# Side-chain replacements in a minibinder against ribosomal protein bS6

The target was bS6, a protein of the small ribosomal subunit, from Spirochaetaceae. Its binding site lay mainly across β-strands that mixed hydrophobic and charged side chains, with contributions from loops and a helix.

Target sequence: MPMVICPQGGTMTRRYEAVCVLRPEEDAFTKGKEQVRSELTELGATFVKEHDMGLRTFAYPIKKLNQGHYFIFEVDMEPEKAHQTETALKHKEDLLRFLMVRQEA

The starting design was a 79-residue minibinder that met this surface with two helices.

Starting sequence: SPMILRLAIVAVLPNLSGLGTDDELRRVIEELQRNVRVAERRGESVVIMRVTLRGRPYRLTYTFDVRRGTASLRVRRLN

In silico complex, binder last:
Amino acid sequence: MPMVICPQGGTMTRRYEAVCVLRPEEDAFTKGKEQVRSELTELGATFVKEHDMGLRTFAYPIKKLNQGHYFIFEVDMEPEKAHQTETALKHKEDLLRFLMVRQEA
Amino acid sequence: SPMILRLAIVAVLPNLSGLGTDDELRRVIEELQRNVRVAERRGESVVIMRVTLRGRPYRLTYTFDVRRGTASLRVRRLN
């Protein structure tokens, strides 16, 4: 069962940009985005804002695709959980690339 | 500002994804953010960086305008 509650005590949270490069097809984009949101939620993310950065052409194809849909979840998470999110999402077929990039003060 | 990071992300990933690993691209984004902050404090609008991606050296020329929310990245292979 997923935990849908406030962050647990322990280590401090940090602000991350959870960068999603998703398939350009509308249904695949929506499905992949929701999968990322679910994983972040399960790992205790607090959602701050979302940024739809649009379709962008790759200089080099990824999985035979020339474009991806760039979407960013701005979240607060514990660093250990942010790392776990990358590992957990490594196997998602609708996610062309996923990076947790920490915002710097 | 968060805009500095976001501009770096959308410049780096479309242009470098085929050239580097996820870890390498994250490091480039983080370094670019730091260099943009320095350049911005100096009143500059261009960052030039040398990076190594999958063992091959590149020169990155990043031109930015945080106020207007625009940036561009030019990539030159050095070998």

All structures and outcomes were computed, so every statement about binding is a prediction from a modeled interface. Each variant was made from the baseline, the best design up to that point, and compared with it.

## 1. I9V

The replacement I9V, in binder helix 1, was predicted to be deleterious. Isoleucine had rested against target E17, V19 and I72, whereas valine reached only V19. The shorter side chain probably left this patch of the sheet underfilled.

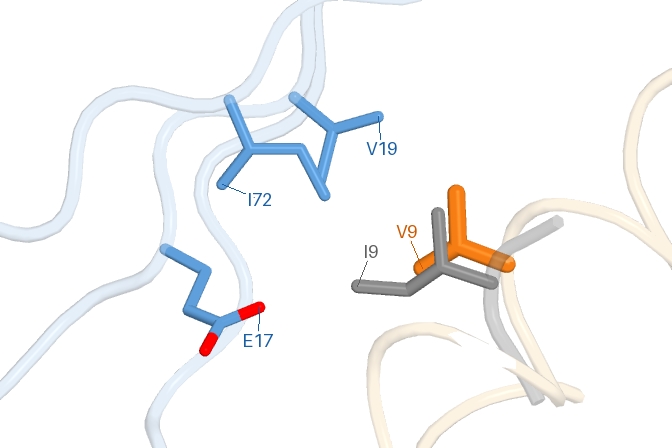
I9V beside target E17, V19 and I72, with the old side chain gray, the new one orange and target residues blue. Throughout, dashed lines are the polar contacts of just the one model drawn; the discussion ignores those that don't recur across predictions.

## 2. P2T and R6W

Together, P2T and R6W in helix 1 gave a predicted loss. Proline and threonine alike only grazed target E17 and Q103. Binder R6 had formed salt bridges with target E17 and E74, hydrogen-bonded to H51 and lain against M53. Tryptophan touched H51 and hydrogen-bonded to E17, but could offer no positive charge. Binder L5 and I9 also lost some packing.

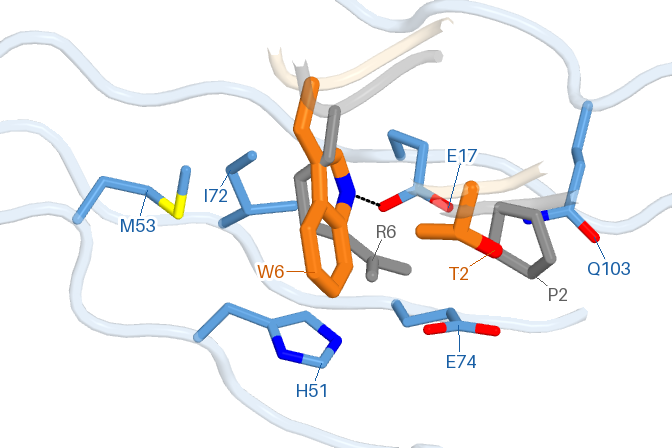
R6W and P2T with target E17, H51, M53, E74 and Q103.

## 3. R6W

R6W alone was predicted to destabilize the complex, so a loss did not require P2T. The indole again met target E17 and H51 without replacing the salt bridges, suggesting that this acidic patch preferred a cation. Binder D23 also came close to the like-charged target E86.

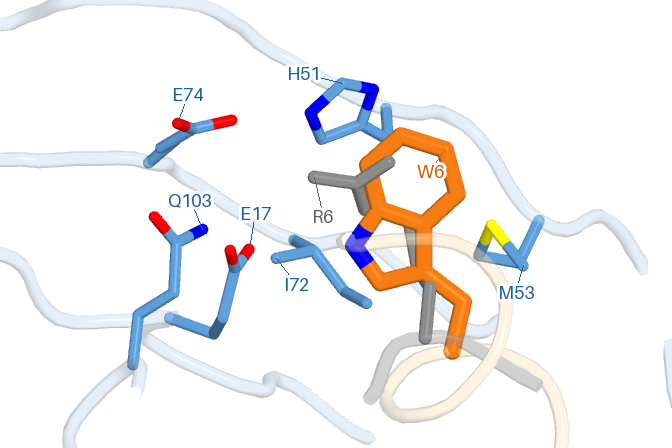
R6W among target E17, H51, M53 and E74.

## 4. L5Y and R6D

Combining L5Y and R6D in helix 1 brought a large predicted loss. Leucine had fitted against target E17, V101 and Q103, while tyrosine merely brushed E17. Aspartate retained only the contact with target M53 and brought negative charge toward the acidic patch. Lost packing and charge reversal may both have contributed.

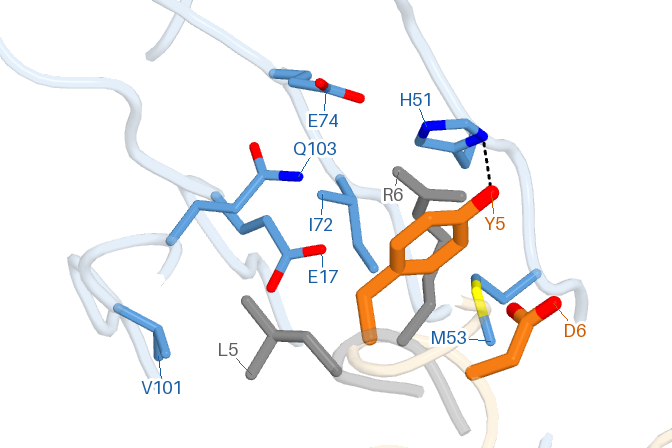
R6D and L5Y with target E17, M53, E74, V101 and Q103.

## 5. I29Y

In helix 2, I29Y was predicted to be strongly deleterious. Isoleucine had scarcely reached target L99 and V101, whereas tyrosine leaned on V101 and hydrogen-bonded to E17. Binder V10 and P14 gained contacts too, but L5 lost its packing against target E17, V101 and Q103. The bulky ring may have disturbed helix 1, although the contacts did not explain the size of the loss.

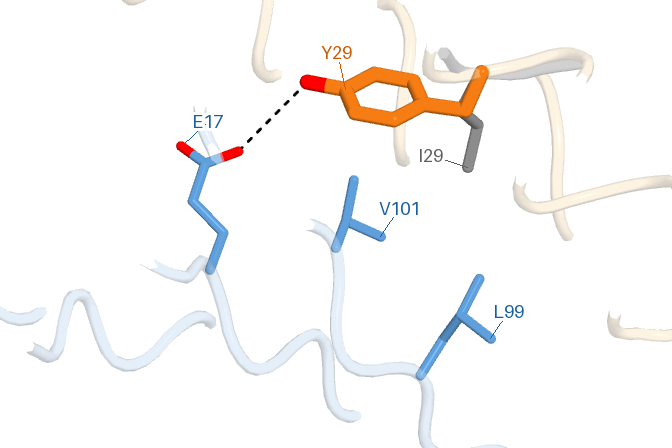
I29Y near target E17, L99 and V101.

## 6. R6Y

A predicted loss followed R6Y. Tyrosine fitted against target E17, H51, M53 and I72 and hydrogen-bonded to H51 and E74, while binder L5 and Q33 lost some packing. Even a well-accommodated neutral ring apparently could not substitute for arginine's salt bridges. The starting design remained the baseline.

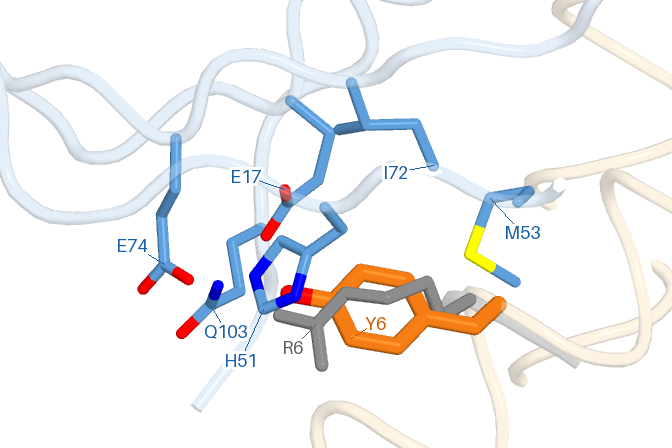
R6Y among target E17, H51, M53, I72 and E74.

## 7. L25E

L25E, in helix 2, was predicted to be beneficial and became the baseline. Leucine had made only glancing contact with target R97, whereas glutamate formed a salt bridge with it. Binder V10, L13 and R26 gained packing against target Y70, V19 and L99, respectively, while binder L5 lost its own. The gain could have come from the charge pairing, the adjusted packing or both.

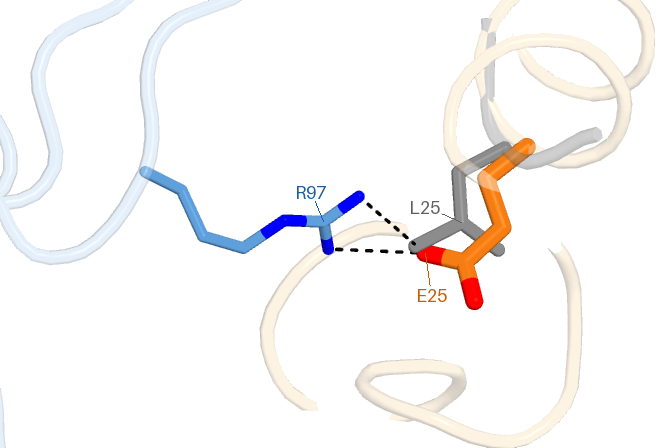
L25E beside target R97.

## 8. R6Y and D22F

R6Y with D22F was predicted to destabilize the complex greatly. The binder shifted, leaving Y6 without a lasting target contact and loosening I9 and V10. In helix 2, aspartate's salt bridge with target R97 gave way to phenylalanine packing against K90 and R97. Binder R54 also approached that arginine, a possible repulsion. D22F was never tried alone, so its share was unclear.

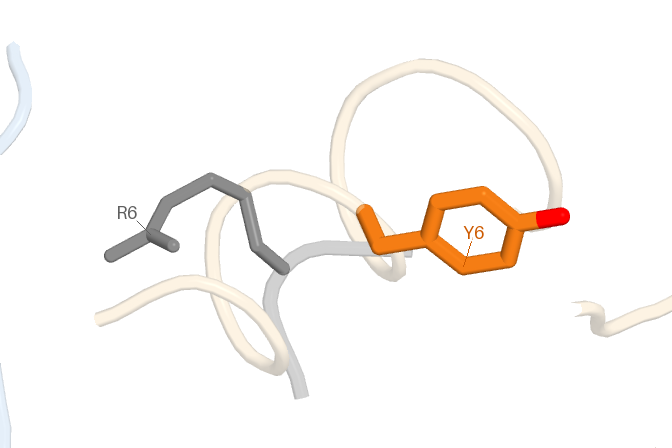
R6Y, with the old binder laid onto the new pose.

## 9. R26I

The helix 2 replacement R26I produced a large predicted loss. Arginine had paired with target E86, lain against L99 and hydrogen-bonded to the M100 backbone. Isoleucine preserved only the L99 contact, which suggested that arginine's charged, hydrogen-bonding tip supplied much of its value.

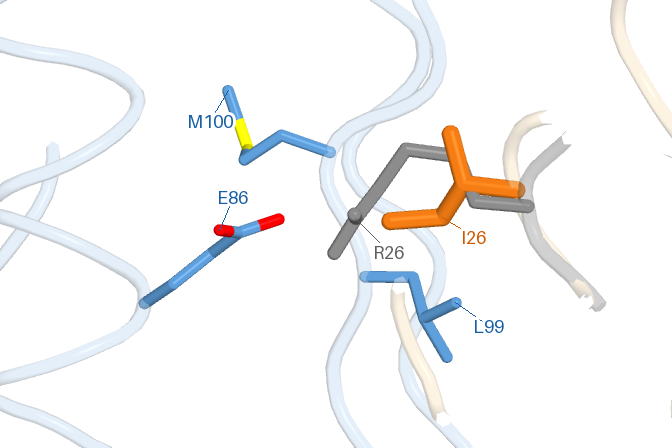
R26I with target E86, L99 and M100.

## 10. S17N and D22L

S17N and D22L together yielded a predicted gain, and both entered the baseline. In helix 1, serine had only skimmed the target, while asparagine hydrogen-bonded to the backbone of Y60 and touched I62 in a target loop. Leucine at binder position 22 gave up the salt bridge with target R97 but stayed against L99, a suitably hydrophobic partner. Binder I9, L13 and P14 also gained packing. These additions plausibly outweighed the lost charge pair, though neither replacement was isolated.

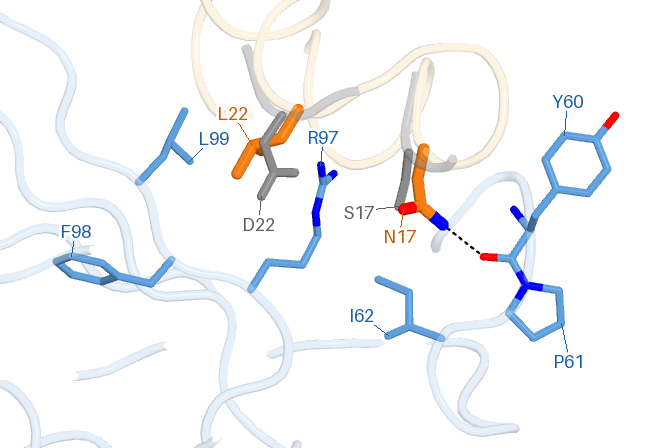
S17N and D22L with target Y60, I62, R97 and L99.

## 11. V10M and L19M

The helix 1 pair V10M and L19M was predicted to be strongly deleterious. Position 10 still contacted target M53, R56 and Y70, and position 19 still met target Y60, so the contacts offered no explanation. Methionine's greater length and flexibility may have carried a cost.

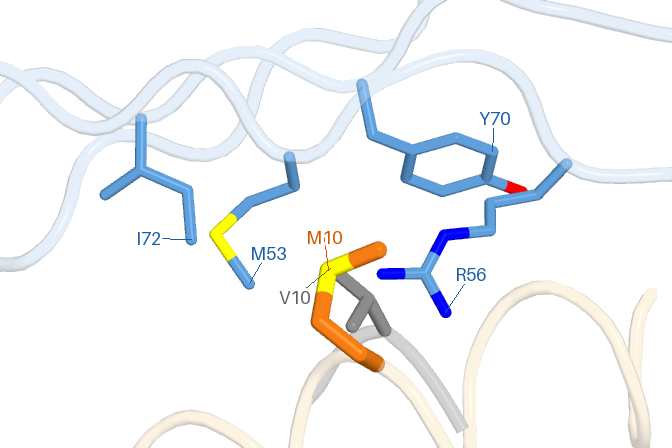
V10M among target M53, R56, Y70 and I72.

## 12. N17T and R26H

A large predicted loss accompanied N17T with R26H. The binder could not be placed reliably, so its new contacts were unknown. Threonine may have missed the target Y60 backbone that asparagine had reached. Histidine, shorter than arginine and usually neutral, seemed unlikely to preserve the links to target E86 and M100.

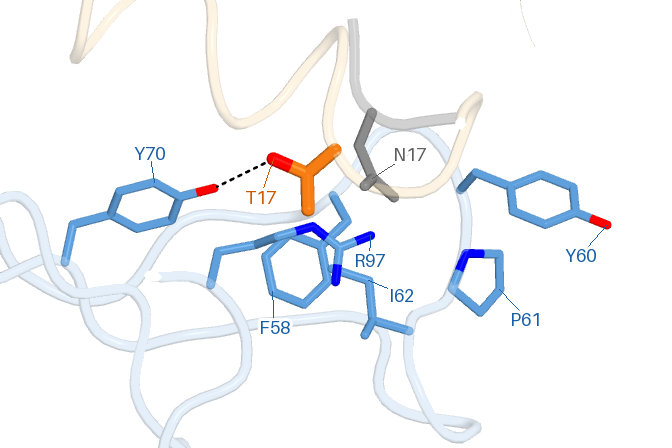
N17T with target F58, Y60, P61, I62, Y70 and R97.

## 13. R6Q and L7D

R6Q and L7D, neighbors in helix 1, were predicted to destabilize the complex severely. Glutamine kept arginine's packing against target H51, M53 and I72, but offered only a hydrogen bond to E17 in place of the salt bridges. Aspartate largely lost leucine's contact with target M53. Both replacements made the binder more negative near an acidic patch, a likely penalty.

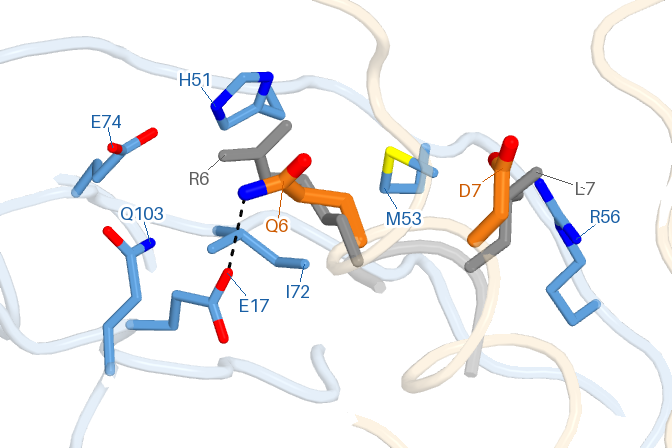
R6Q and L7D with target E17, H51, M53, I72 and E74.

## 14. R6S and R37Y

For R6S with R37Y, the predicted loss was large. The binder adopted a different pose, in which serine contacted only target E17. In helix 2, R37 had held the target E104 backbone, whereas Y37 made backbone hydrogen bonds with target F98 and M100. One or both arginines had probably helped to set the original orientation.

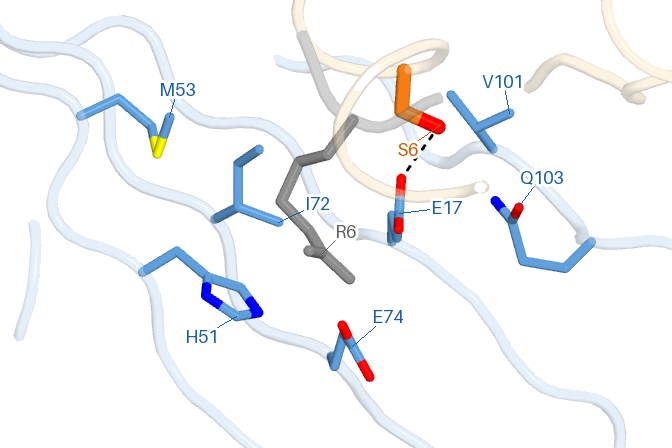
R6S with target E17, H51, M53 and E74.

## 15. E25L and E30Q

In helix 2, E25L and E30Q were jointly predicted to stabilize the complex, and both were carried into the baseline. Restoring leucine removed the salt bridge with target R97 and left position 25 without a persistent partner. Glutamine lightly touched target V101, R102 and E104, where glutamate had made no lasting contact. Binder L22 now lay against target R97, and binder N17 moved its packing from target I62 to Y60.

Removing a negative charge near target E104 may have helped, but the two effects were not separated. Glutamate at position 25, favorable earlier, was dispensable in this setting.

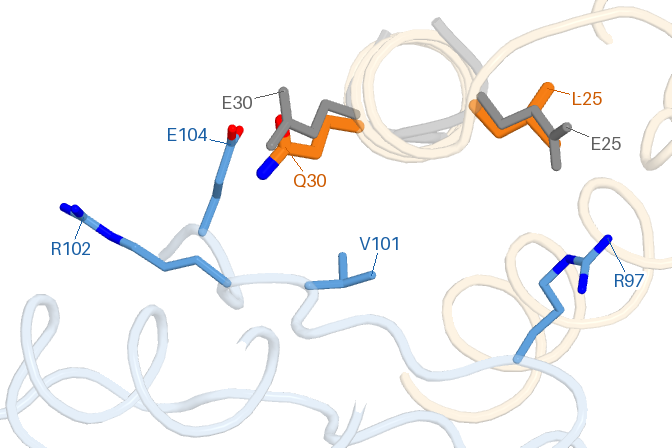
E30Q and E25L with target R97, V101, R102 and E104.

## 16. L7H and I9K

L7H with I9K, in helix 1, was predicted to be strongly deleterious. Histidine, replacing a leucine with only faint contacts, met target M53 and hydrogen-bonded to R56. Lysine kept isoleucine's partners, reached target V101 and formed a salt bridge with E17. However, binder R6 lost its salt bridge with target E74. Lysine may have competed with R6 at the acidic patch, or paid a price for placing charge beside hydrophobic residues.

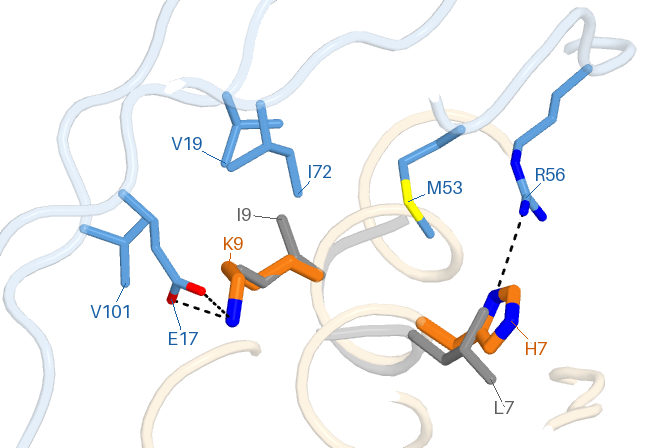
I9K and L7H with target E17, V19, M53, R56 and V101.

## The best design and the target's preferences

Variant 15 ranked highest, with a large predicted gain over the start and a confidently modeled interface. It carried S17N, D22L and E30Q, with position 25 back at leucine.

Final sequence: SPMILRLAIVAVLPNLNGLGTLDELRRVIQELQRNVRVAERRGESVVIMRVTLRGRPYRLTYTFDVRRGTASLRVRRLN

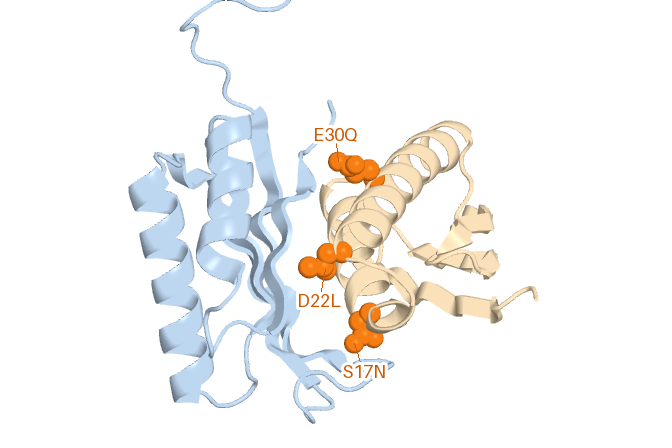
The final complex, with the target pale blue, the binder pale orange and side chains that differ from the start as orange spheres.

The predictions favored arginine at binder position 6, paired with target E17 and E74, and at position 26, reaching target E86 and the M100 backbone. Along helix 1, they favored hydrophobic side chains of the right size: I9 against target V19, and V10 against target M53 and Y70. Binder L13 and P14, never varied, extended this packing, and L19 met target Y60.

Toward the edges, the favored combination was an asparagine at position 17 bonded to the target Y60 backbone, a leucine at 22 against target R97, and a neutral glutamine at 30, although each came from a paired replacement. Binder R34 and R37 engaged target E104.

The predictions disfavored removing the positive charge at position 6 or 26, shortening position 9, and placing tyrosine at 29. Paired replacements also argued, less directly, against lysine at 9 and methionines at 10 and 19. Added contacts alone did not ensure a predicted gain, and every variant that improved on its baseline kept R6, I9 and R26.